# Nanobody mutations against a nucleotidyltransferase domain-containing protein

The target was a nucleotidyltransferase domain-containing protein from Actinomycetota.

Target sequence: MAFPAGLPLGQLRAALRRAGALFAFVHGSRARDAHQPDADVDVAAWFGRRVASWEVELPAGVDLLVIDTAGLELAGRVAQHGVLLLDEDPPTRVAWQADRRKRYLDEAHRRAEFVSTVLGGG

Starting nanobody: QVQLQESGGGLVQAGGSLTLSCAVSGLIDDIWSVGWFRQAPGKEREFVAAINWLDGSTYYTDSVKGRFTISRDNAKNTVFLQMNSLKPEDTAVYYCAASGTVTGSLTEGLSYYNYWGQGTQVTVSS

A model of the two together, with the target as the first chain:
Amino acid sequence: MAFPAGLPLGQLRAALRRAGALFAFVHGSRARDAHQPDADVDVAAWFGRRVASWEVELPAGVDLLVIDTAGLELAGRVAQHGVLLLDEDPPTRVAWQADRRKRYLDEAHRRAEFVSTVLGGG
Amino acid sequence: QVQLQESGGGLVQAGGSLTLSCAVSGLIDDIWSVGWFRQAPGKEREFVAAINWLDGSTYYTDSVKGRFTISRDNAKNTVFLQMNSLKPEDTAVYYCAASGTVTGSLTEGLSYYNYWGQGTQVTVSS
């Protein structure tokens, strides 16, 4: 029996819970090429309070994004494509995810409308 | 620890269907993903499909998209692989696997799957 490679799920979840995260996702470039097993894990976490990413003690190999203050482009991508890692407050997570998905779609729509209508019209 | 037991394998004609089951027991709260892999004679074990244990997101290798469906019965901690439109090249031993390690890819990397079943044979005749 081989020991697991990478970051144990329980250890990561425990660290996030200890730091007060209410929900979290795996996101970003970590979803690519699994042939690099020592690549960092991109974690986006919602805390519901002011938290600086460097204040959170996490296992080695974890890149933390505090999504409470992330810009819409990144927060929207997380809401749309992130893989759920922790969900200690499902109503808050569902509401956040729905809101960011909606805003992300609305912003993409406005960008497309601006290009085709305003620039084309003049 | 996590234990996995596959069932549902057998002999089926090309174009037919088969459902594999994987019963998951033990410390299931530590599971990130459950997947199906397969190994044909003389070939390396390859990824087939995976499901994220918490949110149910699913992933498939290209050769089975549209034909295979992975799903989970939350009440019974059982993962299913519904295989439709089976082809002779789907002939393999199918393994259920679970990862208790967070990875960026649910689709590859045998080293990320640290719990394995014993396998069930699927044979698709012409």
């Amino acid at each position: 029996m081989a020991f697991p490679a990478g970051l144990p799920l329980g250890q990561l979840r425990a660290a996030l819970r200890r730091a007060g995260a209410l929900f979290a996702f795996v996101h970003g470039s970590r979803a690519r090429d699994a042939h690099q097993p020592d690549a960092d894990v991109d974690v986006a976490a919602w805390f519901g309070r002011r938290v600086a990413s460097w204040e959170v003690e996490l296992p080695a190999g974890v890149d933390l994004l505090v999504i409470d203050t992330a810009g819409l482009e990144l927060a929207g991508r997380v809401a749309q494509h992130g893989v759920l890692l922790l969900d200690e407050d499902p109503p808050t997570r569902v509401a956040w995810q729905a809101d960011r998905r909606k805003r992300y779609l609305d912003e993409a729509h406005r960008r497309a409308e601006f290009v085709s209508t305003v620039l084309g019209g003049g | 620890q996590v234990q996995l037991q596959e069932s549902g394998g057998g002999l089926v004609q090309a174009g037919g269907s088969l459902t594999l089951s994987c019963a998951v027991s033990g410390l299931i709260d530590d599971i990130w993903s459950v997947g199906w892999f397969r190994q044909a004679p003389g070939k390396e074990r390859e990824f087939v499909a995976a499901i994220n244990w918490l949110d149910g997101s699913t992933y498939y290798t290209d050769s089975v998209k549209g034909r295979f469906t992975i799903s989970r019965d939350n009440a019974k901690n059982t993962v299913f692989l519904q295989m439709n439109s089976l082809k002779p090249e789907d002939t393999a031993v199918y393994y259920c696997a679970a990862s208790g390690t967070v990875t960026g890819s649910l689709t590859e990397g045998l080293s990320y799957y640290n719990y394995w079943g014993q396998g069930t044979q699927v044979t698709v005749s012409s």

The site combined a hydrophobic patch (L9, V26 and the strand running from V83 to L86) with nearby charged residues, including R13 and D33. The starting nanobody placed W32 of CDR1, L54 of CDR2 and V102 of CDR3 against this patch. Residues are numbered sequentially along each chain, without an antibody numbering scheme.

All structures and binding effects here were computed, and none should be taken as a measurement. Each mutant was built on the running best and compared with it.

## G100N

G100N left predicted binding about the same. In CDR3, both glycine and asparagine formed a backbone hydrogen bond with target L9, an interaction that needs no particular side chain.

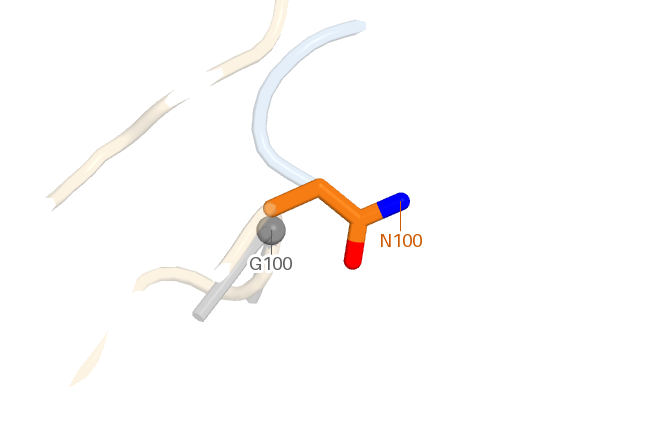
G100N is shown with the old residue gray and the new one orange, and no target residue, blue in these close-ups, is near enough to be drawn. These views use one predicted model apiece and draw its polar contacts as dashes; the discussion ignores those that don't recur across predictions.

## G104L

With G104L, modelled association was on par with the running best. This CDR3 position exchanged a backbone hydrogen bond with target A31 for packing against V26, H27, R32 and V83. The gain and loss may have cancelled.

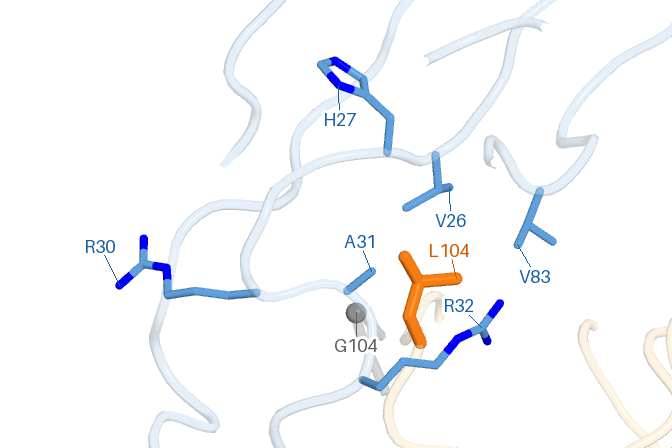
G104L is shown with target V26, H27, A31, R32 and V83.

## E108Q

E108Q seemed to leave predicted affinity intact. The CDR3 glutamate had sat near the like charge of target D33, whereas neutral glutamine touched D33 and hydrogen-bonded to it. The contacts did not explain why this brought no benefit.

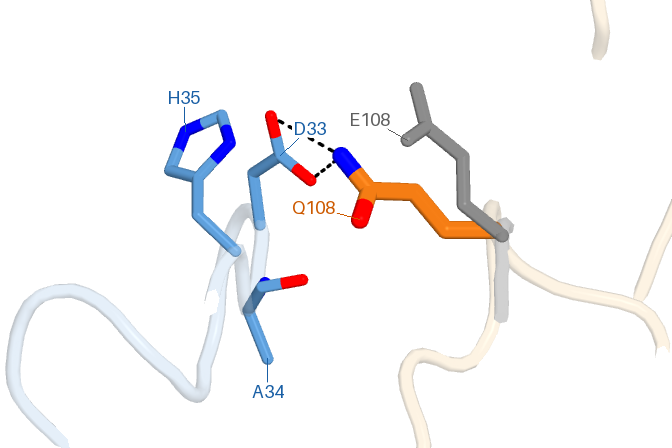
E108Q is shown with target D33, A34 and H35.

## L54F

As a result of L54F, predicted affinity decreased. Leucine had rested on target L84, L85 and L86, but the mutant could not be placed reliably. A rigid ring may have fitted poorly against this strand.

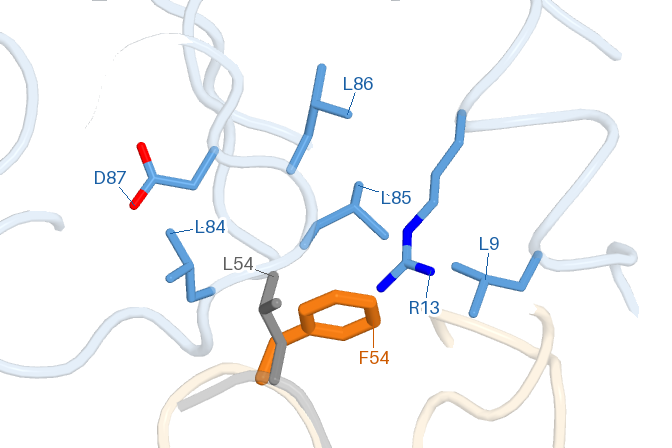
L54F is overlaid on the earlier pose, near target L84 to D87.

## L54H

The predicted outcome of L54H was a loss of binding. Replacing the same strand-packing leucine with a smaller, more polar ring than phenylalanine's also left the binding mode uncertain.

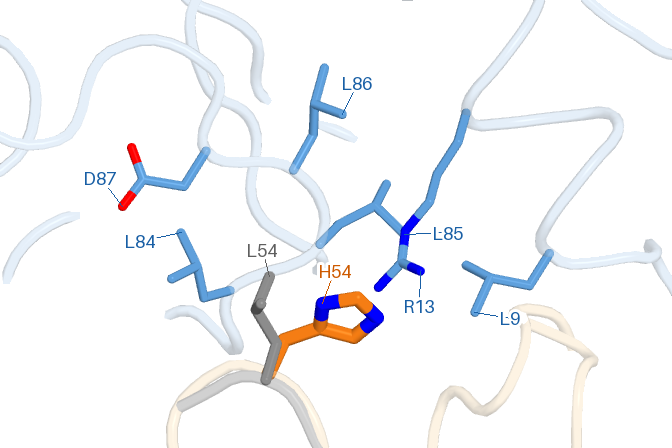
L54H is overlaid on the earlier pose, near target R13 and L84 to D87.

## Y59P

The Y59P mutant was expected to bind more weakly than the running best. This CDR2 tyrosine had only grazed target V83, yet the mutant had no dependable pose. Proline lacks a backbone amide hydrogen and may have disturbed the nanobody's local structure.

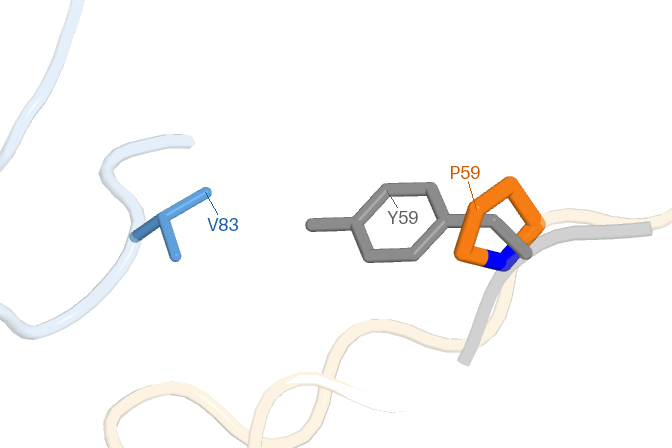
Y59P is overlaid on the earlier pose, beside target V83.

## N52E

N52E moved predicted binding downward. The CDR2 asparagine had lain against target V83, and no clear arrangement emerged with glutamate. A longer, charged side chain was probably ill suited to that nonpolar neighbor.

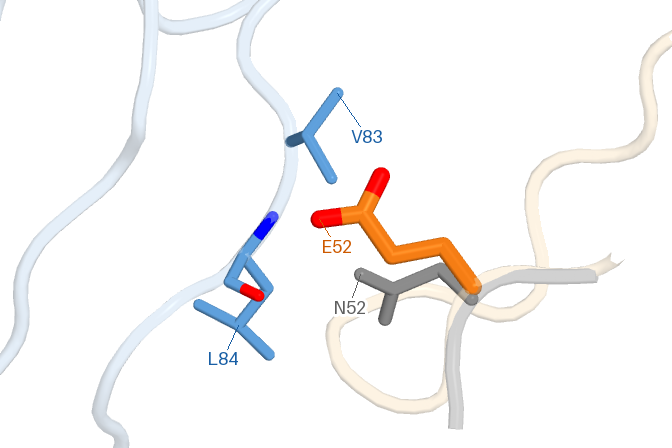
N52E is overlaid on the earlier pose, near target V83 and L84.

## L54N

For the binder carrying L54N, computed association matched the running best. Asparagine gave up leucine's strand packing but hydrogen-bonded to target R13, while binder D55 shifted its packing from target L84 to V83. A polar group of roughly leucine's shape could apparently compensate.

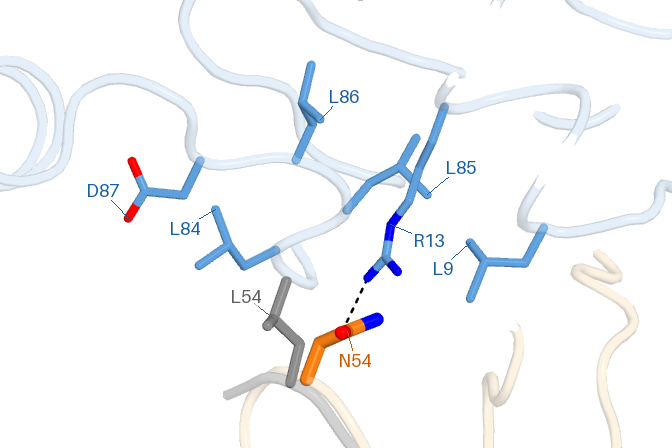
L54N is shown with target R13 and L84 to D87.

## S111I

S111I appeared to enhance predicted affinity and became the running best. Both serine and isoleucine at this CDR3 position merely brushed target P4, but neighboring binder Y112 gained contact with target A5. The benefit may therefore have been indirect.

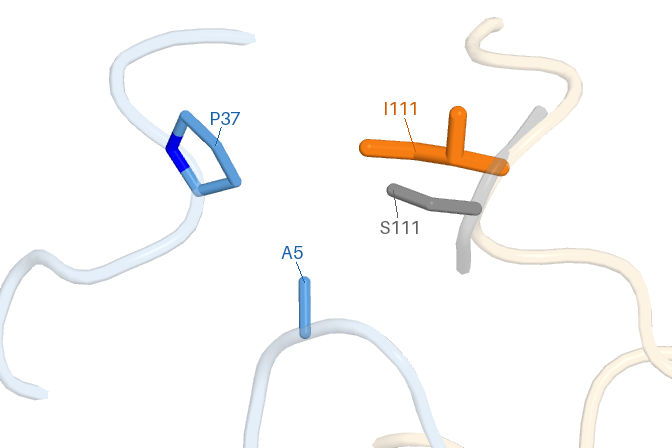
S111I is shown with target A5 and P37.

## Y112L

Following Y112L, modelled affinity fell. The CDR3 tyrosine had rested on target A5, whereas leucine made no lasting contact. The pose shifted: binder L106 reached target V83, but binder N52 left V83 and binder V102 left target L12. The ring may have helped position the loop.

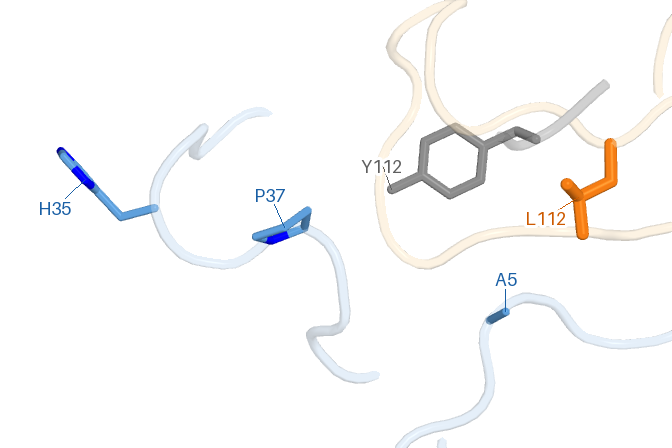
Y112L is shown with target A5, H35 and P37.

## V102L

V102L brought a large predicted loss of binding. Valine had packed against target L9, L12 and L85 and made a backbone hydrogen bond with L7. Leucine yielded no trustworthy pose, perhaps because its branch lies farther from the backbone.

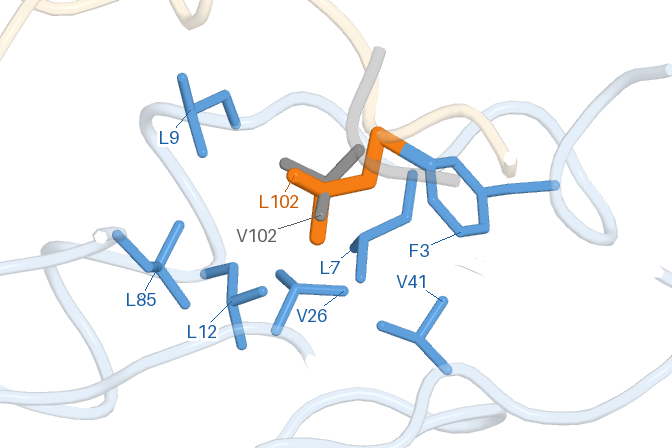
V102L is shown with target L7, L9, L12, V26 and L85.

## W32V

The W32V mutant was predicted to bind far more weakly. Tryptophan had spanned target L9, V26, V83 and L85, and without it the binding mode was unresolved. Valine was presumably too small to cover this patch.

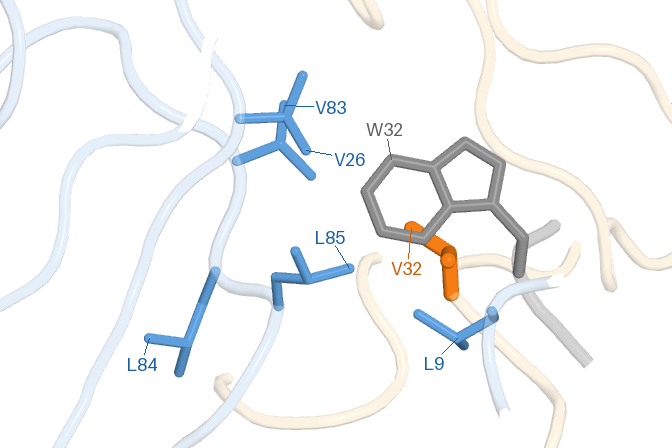
W32V is shown with target L9, V26, V83 and L85.

## S57R

S57R sent predicted binding sharply upward and was carried forward alongside S111I. The CDR2 serine had made no consistent contact. Arginine hydrogen-bonded to the backbone of target H81 and G82 and lay against V83, while binder N52 lost its V83 contact. Arginine's length and hydrogen-bond donors likely let it reach carbonyls that serine could not.

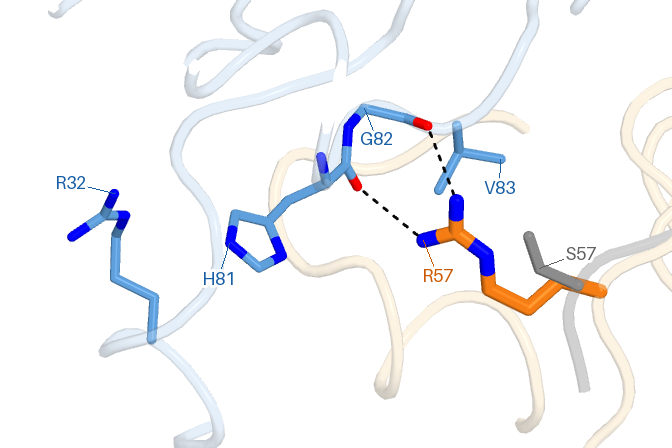
S57R is shown with target R32, H81, G82 and V83.

## V102I

With V102I, predicted association was favored over the running best, so this mutation was also kept. Valine had by then been touching target L9 and bonding to the L7 backbone. Isoleucine packed against target F3, L9, V26 and V41, and its backbone hydrogen-bonded to R30.

The pose shifted too. Binder D30 and I31 gained hydrogen bonds to target G10 and R13, respectively, and binder L54 reached target D87. Binder G100 lost its bond to target L9, and binder T101 left target L7. Unlike leucine, isoleucine adds bulk while keeping valine's branch near the backbone, which may explain the contrast, although leucine was tried before S57R.

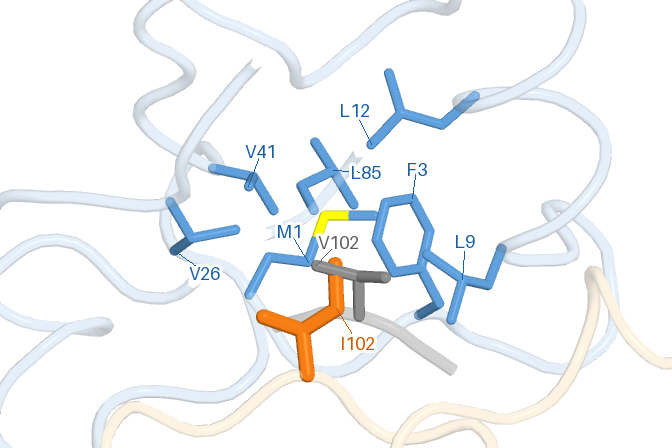
V102I is shown with target F3, L9, V26 and V41.

## L54V

L54V seemed to diminish predicted affinity greatly. Leucine had covered target L84 through D87, and valine gave no reliable placement. Since asparagine was tolerated earlier and rings were not, reach and shape probably mattered more here than hydrophobicity alone.

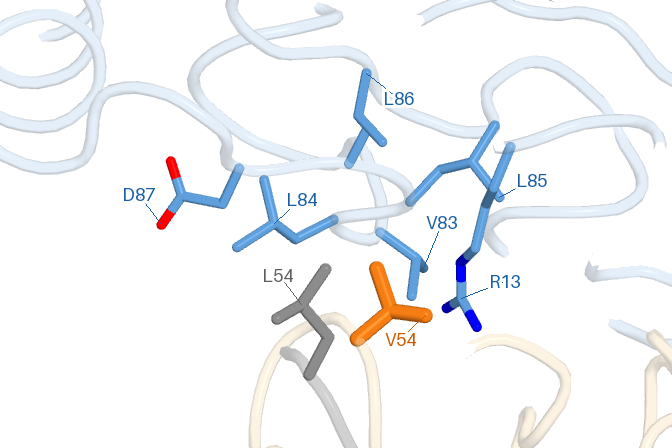
L54V is overlaid on the earlier pose, near target R13 and V83 to D87.

## T101Y

As a result of T101Y, computed affinity dropped steeply. The CDR3 threonine had no persistent contact, while tyrosine packed against target G6, L7 and P8. The pose moved, restoring the backbone bonds of binder G100 and I102 to target L9 and L7, and bringing I102 against L12.

However, binder D29 lost a salt bridge with target R17, and binder D30 and I31 lost their hydrogen bonds. Those CDR1 interactions were apparently worth more than the CDR3 gains.

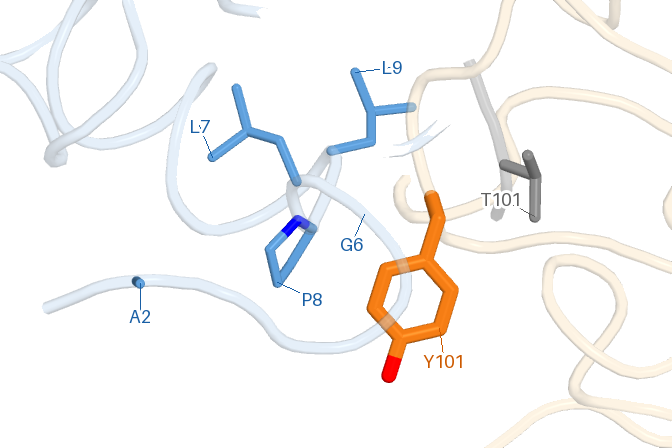
T101Y is shown with target G6, L7, P8 and L9.

## W32Q

The modelled outcome of W32Q was a large loss of binding, with no convincing pose. Like valine, glutamine lacked the broad aromatic face that had covered target L9, V26, V83 and L85, and its polarity probably suited them poorly.

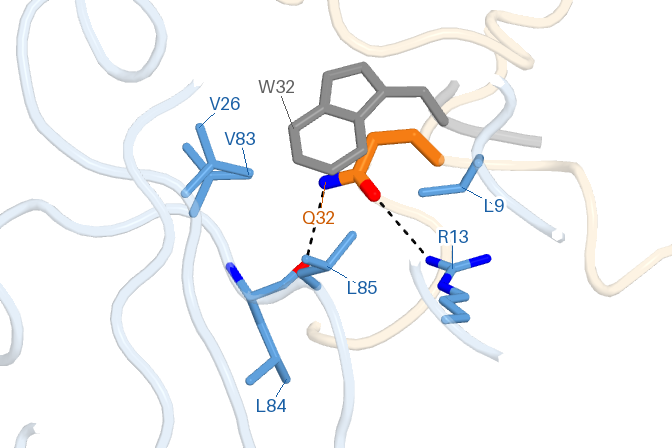
W32Q is shown with target L9, V26, V83 and L85.

## D29S

The D29S mutant was expected to bind much more weakly. The CDR1 aspartate had formed a salt bridge with target R17, packed against R13 and made backbone hydrogen bonds with G10 and R13. Serine kept only the R13 hydrogen bond.

Binder N114 gained contact with target P4, but binder D30, L54 and I102 lost their links to target G10, D87 and R30, respectively. The negative charge likely helped hold the wider interface in place.

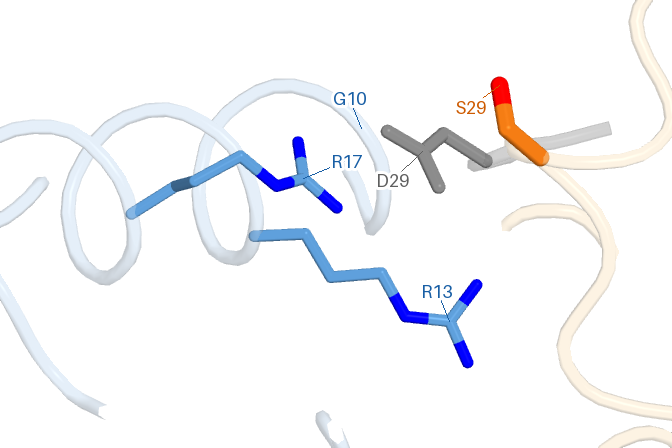
D29S is shown with target G10, R13 and R17.

## The resulting design

The best design carried S57R + V102I + S111I. It was predicted to bind far better than the starting nanobody, with a confidently modelled interface.

Final nanobody: QVQLQESGGGLVQAGGSLTLSCAVSGLIDDIWSVGWFRQAPGKEREFVAAINWLDGRTYYTDSVKGRFTISRDNAKNTVFLQMNSLKPEDTAVYYCAASGTITGSLTEGLIYYNYWGQGTQVTVSS

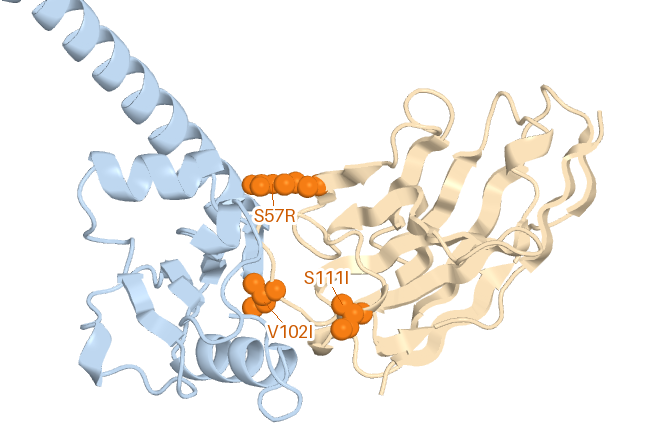
The final complex is shown with the target pale blue, the binder pale orange and the changed side chains as orange spheres.

## What this target wants from a binder

The predictions favored covering the target's hydrophobic patch with well-matched shapes: a broad aromatic at binder position 32, isoleucine at 102, and leucine at 54, where asparagine was tolerated in the starting design.

Around that core, they favored an acidic residue at 29 facing target R13 and R17, and arginine at 57 reaching the backbone of target H81 and G82. Isoleucine at 111 and tyrosine at 112 were also preferred, though neither was among the final design's main contacts.

The predictions argued against smaller residues at 32, rings or valine at 54, leucine at 102, glutamate at 52 and proline at 59. They also disfavored tyrosine at 101, whose added packing came at the expense of the CDR1 salt bridge and hydrogen bonds.